Designing a minibinder for a Thermoactinomyces NUMOD4 protein

A tyrosine sits on one strand of the target, a NUMOD4 domain-containing protein from Thermoactinomyces, with an arginine two places away on either side. All structures and binding outcomes here come from computation, not experiment.

Target sequence: MIDRQLLERWEPVKGYEGLYSISNYGRIRREQRVIINIRGNRQVIPEKILRPYYRRGWGKQITLRDRNGKVRTHLVDVLYRKHF

Starting binder, 63 residues: GDMARSFMKQAEEVDNEDDYEDFIDAVRELAKEMKEEDPEEARKLIRILKRVLKKYKEFLSSQ

Folding the sequences together gives this model.
């Protein structure tokens, strides 16, 4: 039986499906996406592990943008508990 | 403080439009949230935001 803590598993972040994923290690990944840049050209933006920022008294936070362009700040621990 | 210094170092690694916009969004939202809690740190974040916006404008001009 493989120890689940040794294997990193990824789940889509609820409300951000296709845009961000969260792992059982508490990491947030921005998924690869294609945009039309300011010059009007297609640009592939690679997936990227996001770097949370620490806020004293609150813990680690991260900012996500949904598909409608709405930007919200999330506590990483709260996101984690919603998925794991 | 240490948070502002960390953001400035991260800003130096940004090299595409999407990453610039994500970084700007994050600093702006954090500054807004910190205005009541730690106004001095919020002011530092706003200064970072202004510098990153200038850097972004220069990036767009160089493309």
């Amino acid at each position: 039986m493989i120890d689940r803590q040794l294997l990193e598993r990824w789940e889509p972040v609820k409300g951000y499906e296709g845009l961000y994923s969260i792992s059982n290690y508490g990491r947030i990944r921005r998924e690869q996406r294609v945009i039309i840049n300011i010059r009007g050209n297609r640009q592939v933006i690679p997936e990227k592990i996001l770097r949370p920022y620490y806020r004293r008294g609150w813990g680690k936070q991260i900012t996500l943008r949904d598909r409608n362009g709405k930007v919200r700040t999330h506590l990483v621990d709260v996101l984690y508990r919603k998925h794991f | 403080g240490d948070m502002a210094r960390s953001f400035m170092k991260q800003a130096e690694e940004v090299d595409n439009e999407d990453d610039y916009e994500d970084f700007i969004d994050a600093v702006r939202e954090l500054a807004k949230e910190m205005k009541e809690e730690d106004p001095e740190e919020a002011r530092k974040l706003i200064r970072i935001l202004k510098r990153v916006l200038k850097k972004y404008k220069e990036f767009l001009s160089s493309q």

Mutations are always in the binder, and numbered three-letter residues are the target's unless marked as the binder's. Each design is built on, and compared with, the template, meaning the best design so far. The first template has no reliably predicted position on the target.

Would N16F/D18V make predicted binding better or worse? Worse. A polar loop residue and a helix 2 acid both become hydrophobic. Neither design settles into a reliable binding mode, so contacts cannot explain the decline.

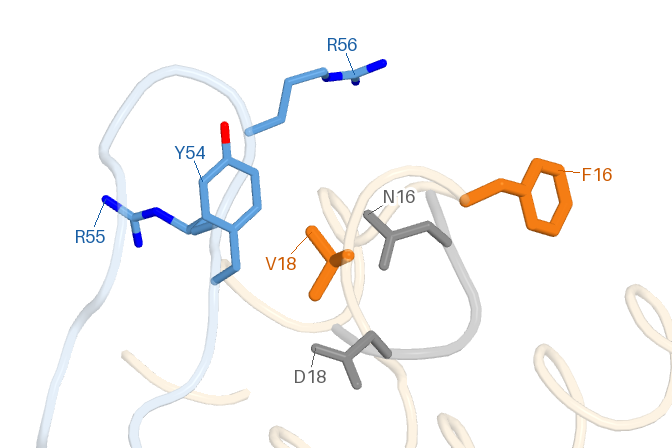
N16F/D18V near the target's Tyr54, Arg55 and Arg56, with the old binder laid onto the new pose; old side chains are gray, new ones orange and target residues blue. Here and below, any dashes link polar atoms that lie close in one sampled model; only those that persist from model to model count as bonds in the text.

Should the M3L/E33V design be expected to bind worse than the template? Yes, worse. Helix 1 exchanges one hydrophobic residue for another and helix 2 loses an acid. Placement remains uncertain, leaving the cause unknown.

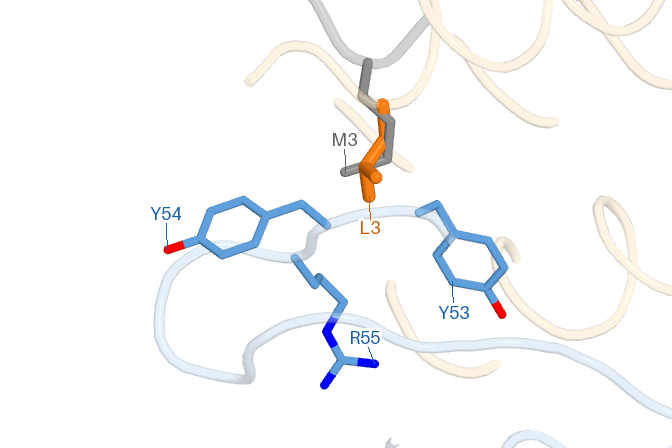
M3L with the target's Tyr53, Tyr54 and Arg55.

Is predicted binding increased, decreased or unchanged by S6Q/Q10M? Increased, and this becomes the template. The binder now has a defined position. On helix 1, the new glutamine lies against Tyr53 and Tyr54 and hydrogen bonds to the Tyr54 backbone, while the methionine rests on Arg51. Glutamine's longer reach and methionine's flexible, nonpolar chain may both help anchor the helix.

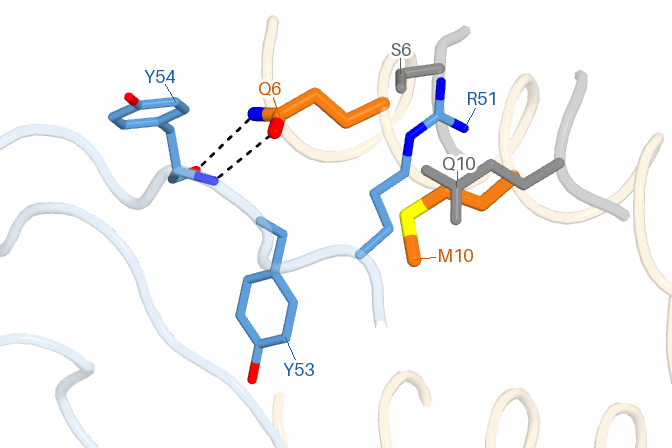
S6Q/Q10M with the target's Arg51, Tyr53 and Tyr54.

Does computed binding rise after D22Y? No, it falls sharply. This helix 2 aspartate forms salt bridges with Arg30 and Arg33, and with tyrosine the binder can no longer be placed reliably. A bulky, neutral ring is probably a poor substitute for an acid beside two positive charges.

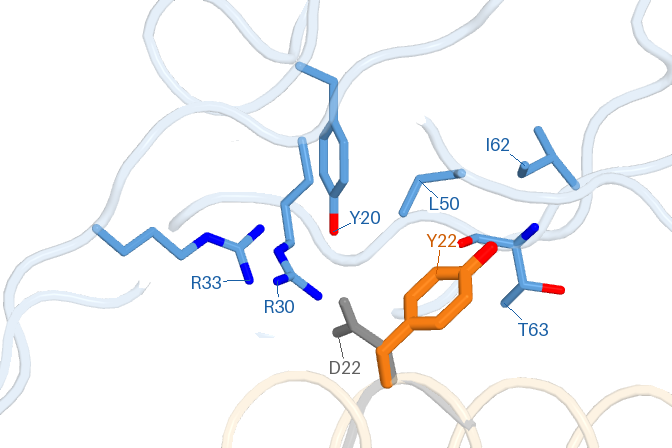
D22Y laid onto the earlier design's pose, near the target's Tyr20, Arg30, Arg33 and Leu50.

Would M3I/Q63L make modelled binding better or worse? Neither, so the template stays. Isoleucine on helix 1 keeps methionine's contact with Arg55 and adds Tyr53, while the binder's Asp22 loses its bridge to Arg33. The terminal residue still hydrogen bonds to Arg39 through its own backbone, which plausibly makes its side chain unimportant.

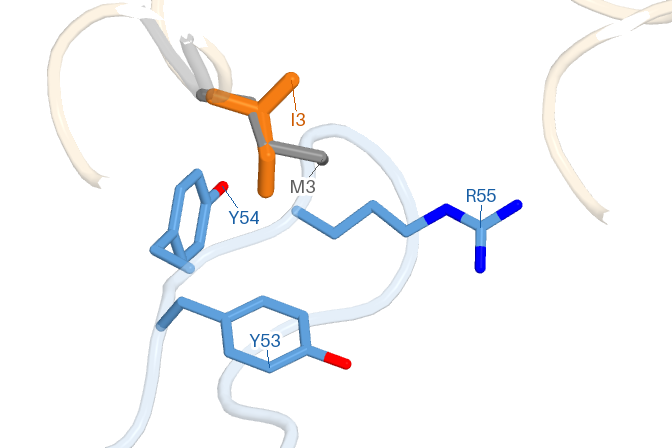
M3I with the target's Tyr53, Tyr54 and Arg55.

Should Q6I/E13W be expected to bind worse than the template? Yes, much worse, with no dependable binding mode. Isoleucine cannot make glutamine's side-chain hydrogen bond to the Tyr54 backbone, and tryptophan cannot replace glutamate's salt bridge to Arg51. Either loss could unseat helix 1.

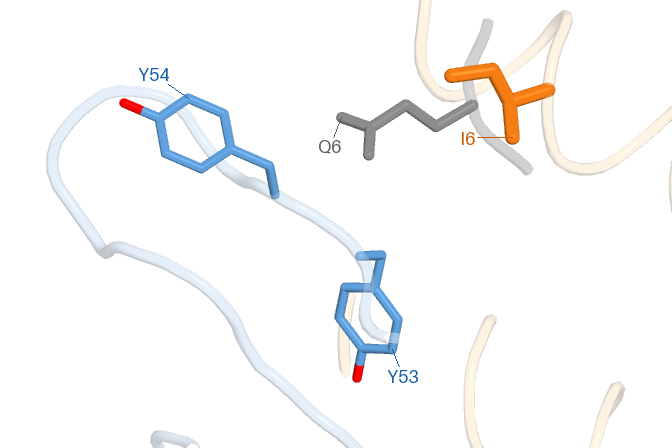
Q6I with the target's Tyr53 and Tyr54.

Is predicted binding increased, decreased or unchanged by D19I? Greatly decreased. The helix 2 aspartate pairs with both Arg30 and Lys48, and isoleucine leaves the binder's placement uncertain. As this is the only mutation, it suggests that the two basic side chains need an acidic partner here.

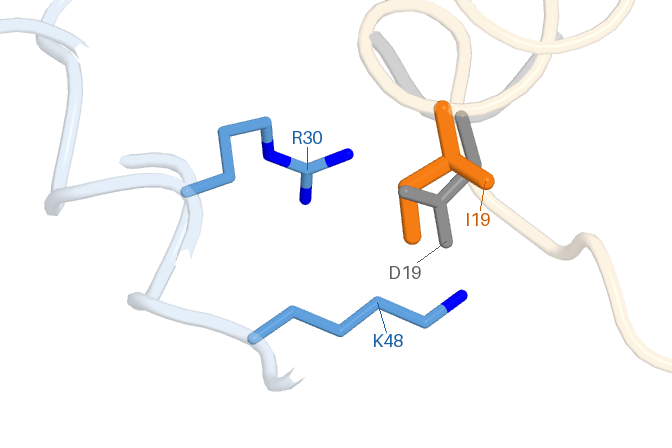
D19I laid onto the earlier design's pose, beside the target's Arg30 and Lys48.

Does computed binding rise after D18E? Yes, it rises, and the mutation is kept. Aspartate at this helix 2 position bridges Arg30 and Arg33 and touches Ile45. Glutamate lies against all three and forms salt bridges with Arg33 and Arg65, though the binder's Asp22 gives up Arg33. The extra methylene probably adds reach and packing surface while preserving the charge.

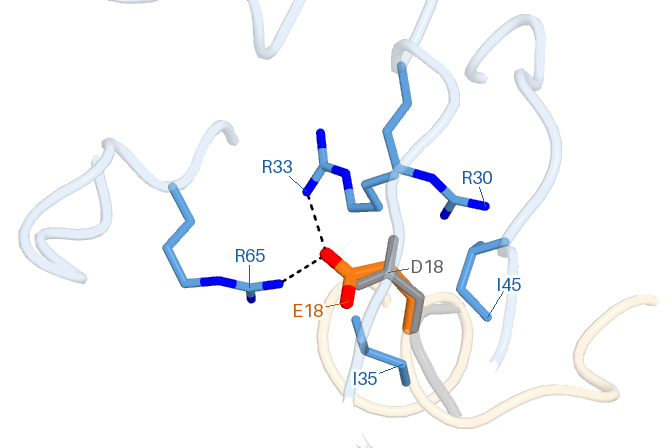
D18E with the target's Arg30, Arg33, Ile35, Ile45 and Arg65.

Would M3L/L30M make modelled binding better or worse? Much better, and both mutations enter the template. Binder position 3 trades Arg55 for Tyr53, while position 30, on helix 2, keeps Tyr53 and trades Arg55 for Thr73. The binder's Met10 also reaches Tyr53, its Glu13 gains a backbone hydrogen bond with Lys48, and its Asn16 meets Ile45, although its Glu33 loses a hydrogen bond to Thr73. A closer nonpolar fit around the tyrosine may explain the gain, but neither mutation can be credited alone.

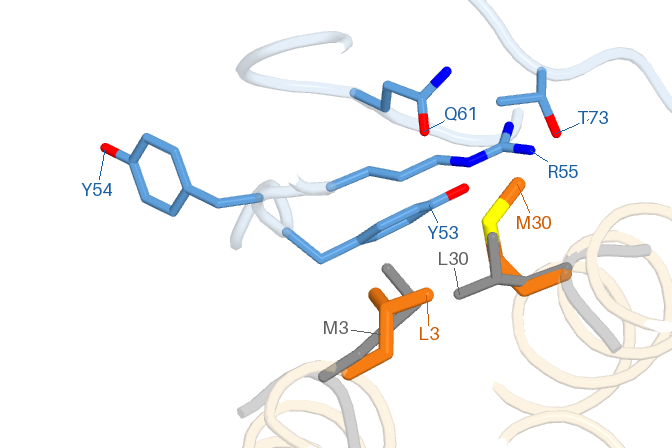
M3L/L30M with the target's Tyr53, Arg55 and Thr73.

Should F7L/K9D be expected to bind worse than the template? Yes, far worse. Phenylalanine on helix 1 rests against Tyr53, whereas leucine makes no lasting contact. The lysine had no stable partner, and its replacement only grazes Arg51. The binder's Gln6 also leaves Tyr53, so losing the aromatic ring may loosen this whole patch.

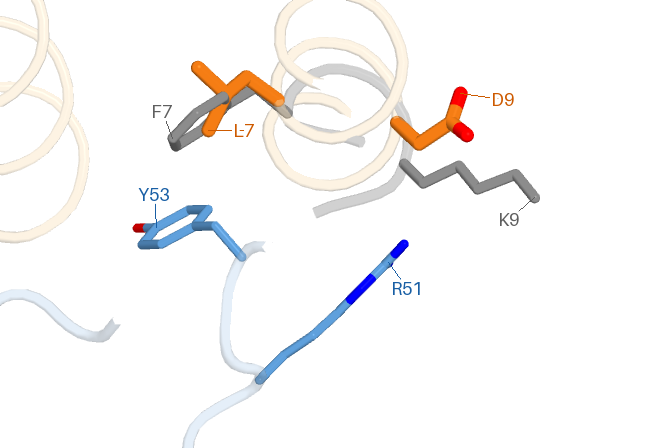
F7L/K9D with the target's Arg51 and Tyr53.

Is predicted binding increased, decreased or unchanged by D19Q/D25Q? Greatly decreased, and the binder's position becomes uncertain. One helix 2 aspartate bridges Arg30 and Lys48, while the other bridges Arg65 and touches Val71. Glutamine is polar but uncharged, so the result suggests that polarity alone is insufficient at one or both positions.

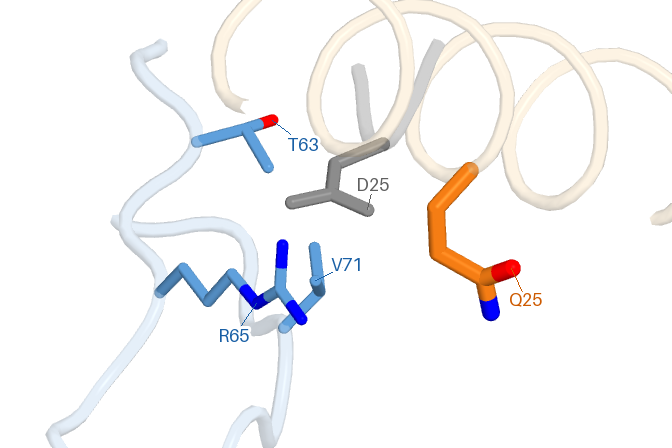
D25Q with the target's Thr63, Arg65 and Val71.

Does computed binding rise after E29Q/M30Y? No, it drops steeply. Binder position 29 shifts from Val71 to Thr63. The new tyrosine keeps methionine's partners, adds Thr63 and hydrogen bonds to Gln61. However, the binder's Leu3 and Gln6 lose Tyr53, and its Glu13 loses Lys48. The rigid ring may gain local contacts at the cost of displacing helix 1, though the lost charge could also matter.

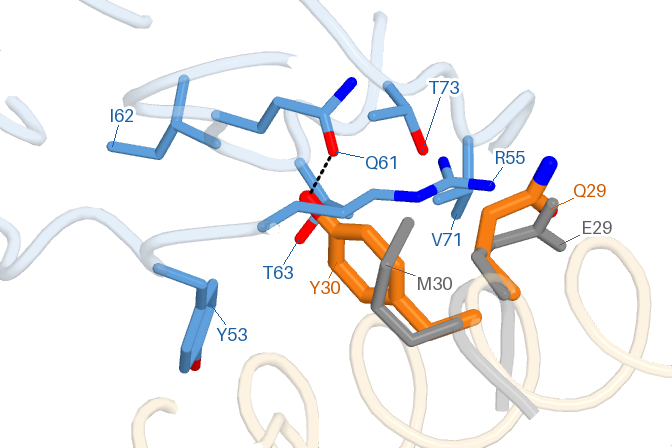
E29Q/M30Y with the target's Tyr53, Gln61, Thr63, Val71 and Thr73.

Would F7E/E17Q make modelled binding better or worse? Much worse. Glutamate at binder position 7 hardly reaches Tyr53, and position 17, early in helix 2, goes from resting on Ile35 to brushing Ile35, Asn37 and Ile38. The binder's Gln6 loses both tyrosines and its hydrogen bond. This again hints that phenylalanine supports helix 1, although it is never replaced alone.

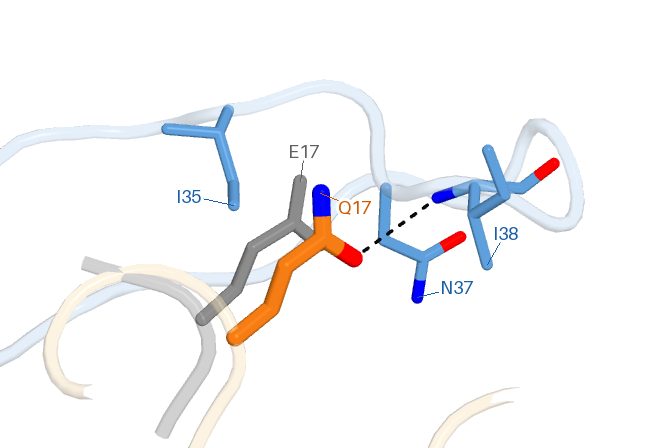
E17Q with the target's Ile35, Asn37 and Ile38.

Should E21F/M30E be expected to bind worse than the template? Yes, by a wide margin. On helix 2, phenylalanine replaces a salt bridge to Arg65 with a glancing contact. Glutamate at binder position 30 hydrogen bonds to Tyr53 and bridges Arg55, but gives up Thr73. These new polar bonds apparently do not repay the lost bridge and the cost of putting a charge in a nonpolar patch.

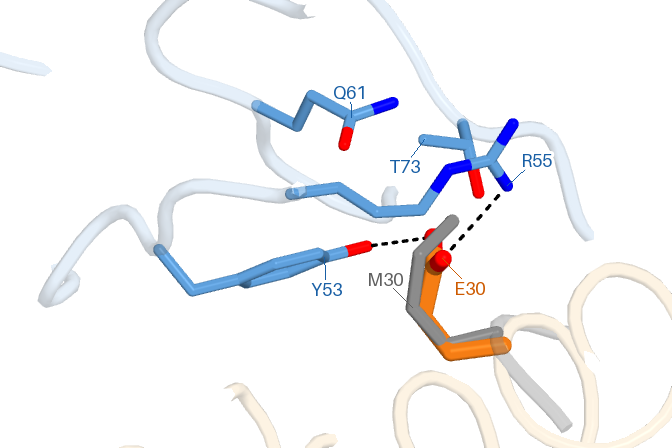
M30E with the target's Tyr53, Arg55, Gln61 and Thr73.

Is predicted binding increased, decreased or unchanged by E13W/E17R? Decreased. Tryptophan keeps neither glutamate's salt bridge to Arg51 nor its backbone hydrogen bond with Lys48, and the binder's Met10 loses Arg51 and Tyr53. Arginine still rests on Ile35. The lost helix 1 contacts are a likely cause, though added positive charge may also be unwelcome on this basic surface.

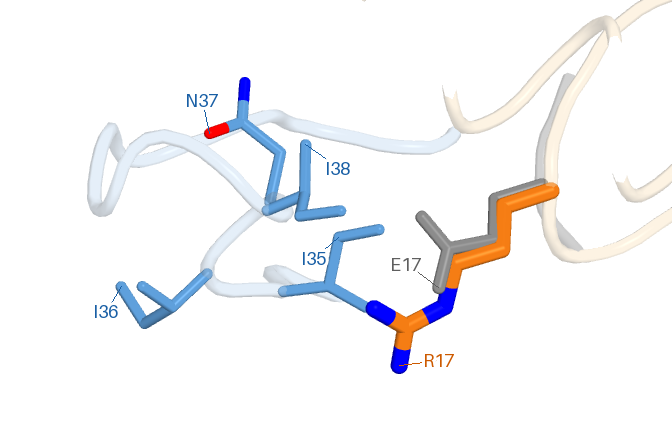
E17R with the target's Ile35, Ile36, Asn37 and Ile38.

Does computed binding rise after A26D? No, it falls a long way. The helix 2 alanine sits against Thr63, and aspartate hydrogen bonds to it instead. Meanwhile the binder's Met10, Glu13 and Asn16 lose Tyr53, Lys48 and Ile45, respectively. A larger, charged group probably fits this close approach badly, even on a positively charged target.

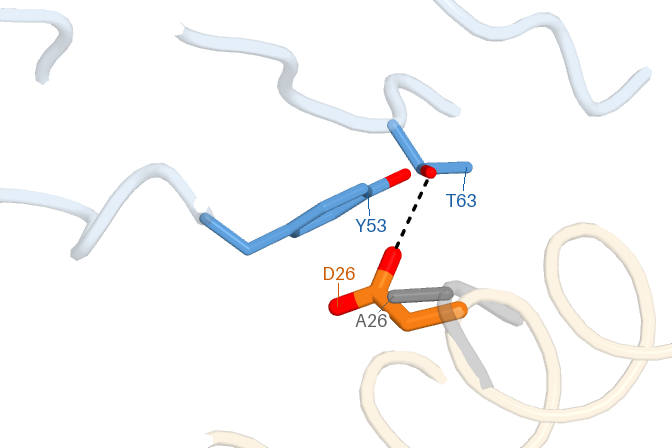
A26D with the target's Tyr53 and Thr63.

Would E13D/E17P make modelled binding better or worse? Better, and both are carried forward. Aspartate retains the bonds with Lys48 and Arg51, proline retains the Ile35 contact, and the binder's Asp22 gains a hydrogen bond to Tyr20. So little changes that the contacts leave the gain largely unexplained. Proline is often well tolerated at the start of a helix and might stiffen this one.

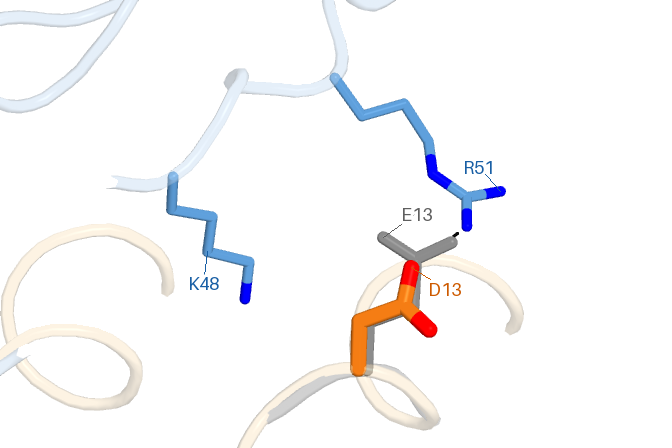
E13D with the target's Lys48 and Arg51.

Should N16D/D22E be expected to bind worse than the template? No, about the same, and the template stays. The loop aspartate keeps asparagine's Ile45 contact and adds a salt bridge to Arg30. Glutamate at binder position 22 preserves the bonds to Tyr20 and Arg30 and also lies along that arginine. Arg30 already has acidic partners, so another may add little.

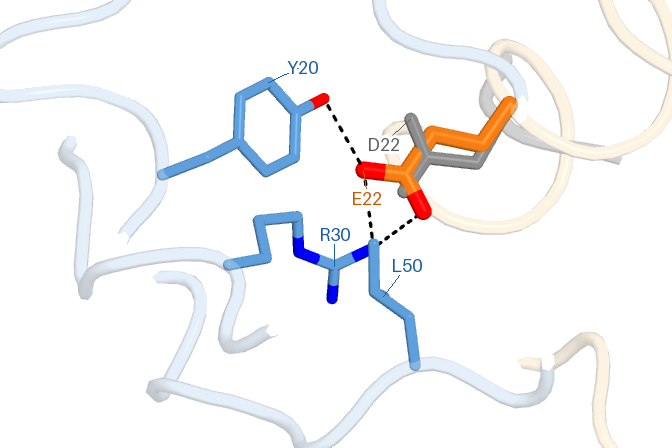
D22E with the target's Tyr20, Arg30 and Leu50.

The best design overall is the E13D/E17P template, which also carries S6Q/Q10M, D18E and M3L/L30M. It is predicted to bind far better than the starting binder, with a confidently modelled interface.

Final binder: GDLARQFMKMAEDVDNPEDYEDFIDAVREMAKEMKEEDPEEARKLIRILKRVLKKYKEFLSSQ

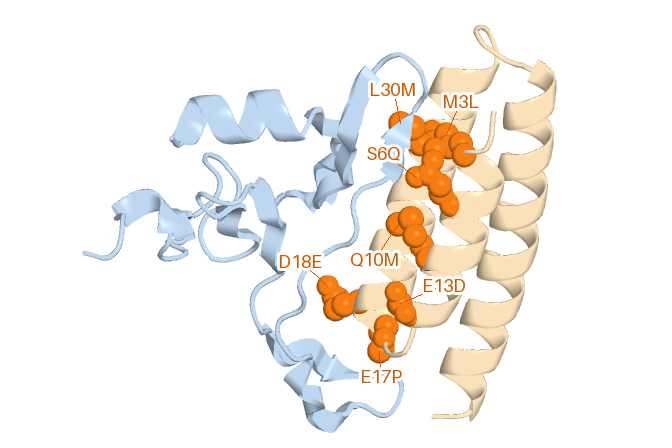
The whole final complex, with the target pale blue, the binder pale orange and side chains that differ from the start as orange spheres.

What does this target want? The predictions favor a mostly nonpolar cluster around Tyr53, made from the binder's Leu3, Phe7, Met10 and Met30, with its Gln6 hydrogen bonding to the Tyr54 backbone. They also favor acids facing the basic residues: the binder's Asp13 at Arg51, Glu18 at Arg33, Asp19 at Arg30 and Lys48, Asp22 at Arg30, and Glu21 and Asp25 at Arg65. Alanine suits binder position 26, against Thr63, and proline is accommodated at 17, against Ile35.

Single mutations give the firmest guidance: keep acids at binder positions 19 and 22, prefer glutamate to aspartate at 18, and avoid aspartate at 26. Paired mutations argue more tentatively against removing the ring at 7, placing tryptophan at 13, or putting tyrosine or glutamate at 30. In these models, a new hydrogen bond or salt bridge is no guarantee of a gain, especially when it comes at the expense of contacts elsewhere.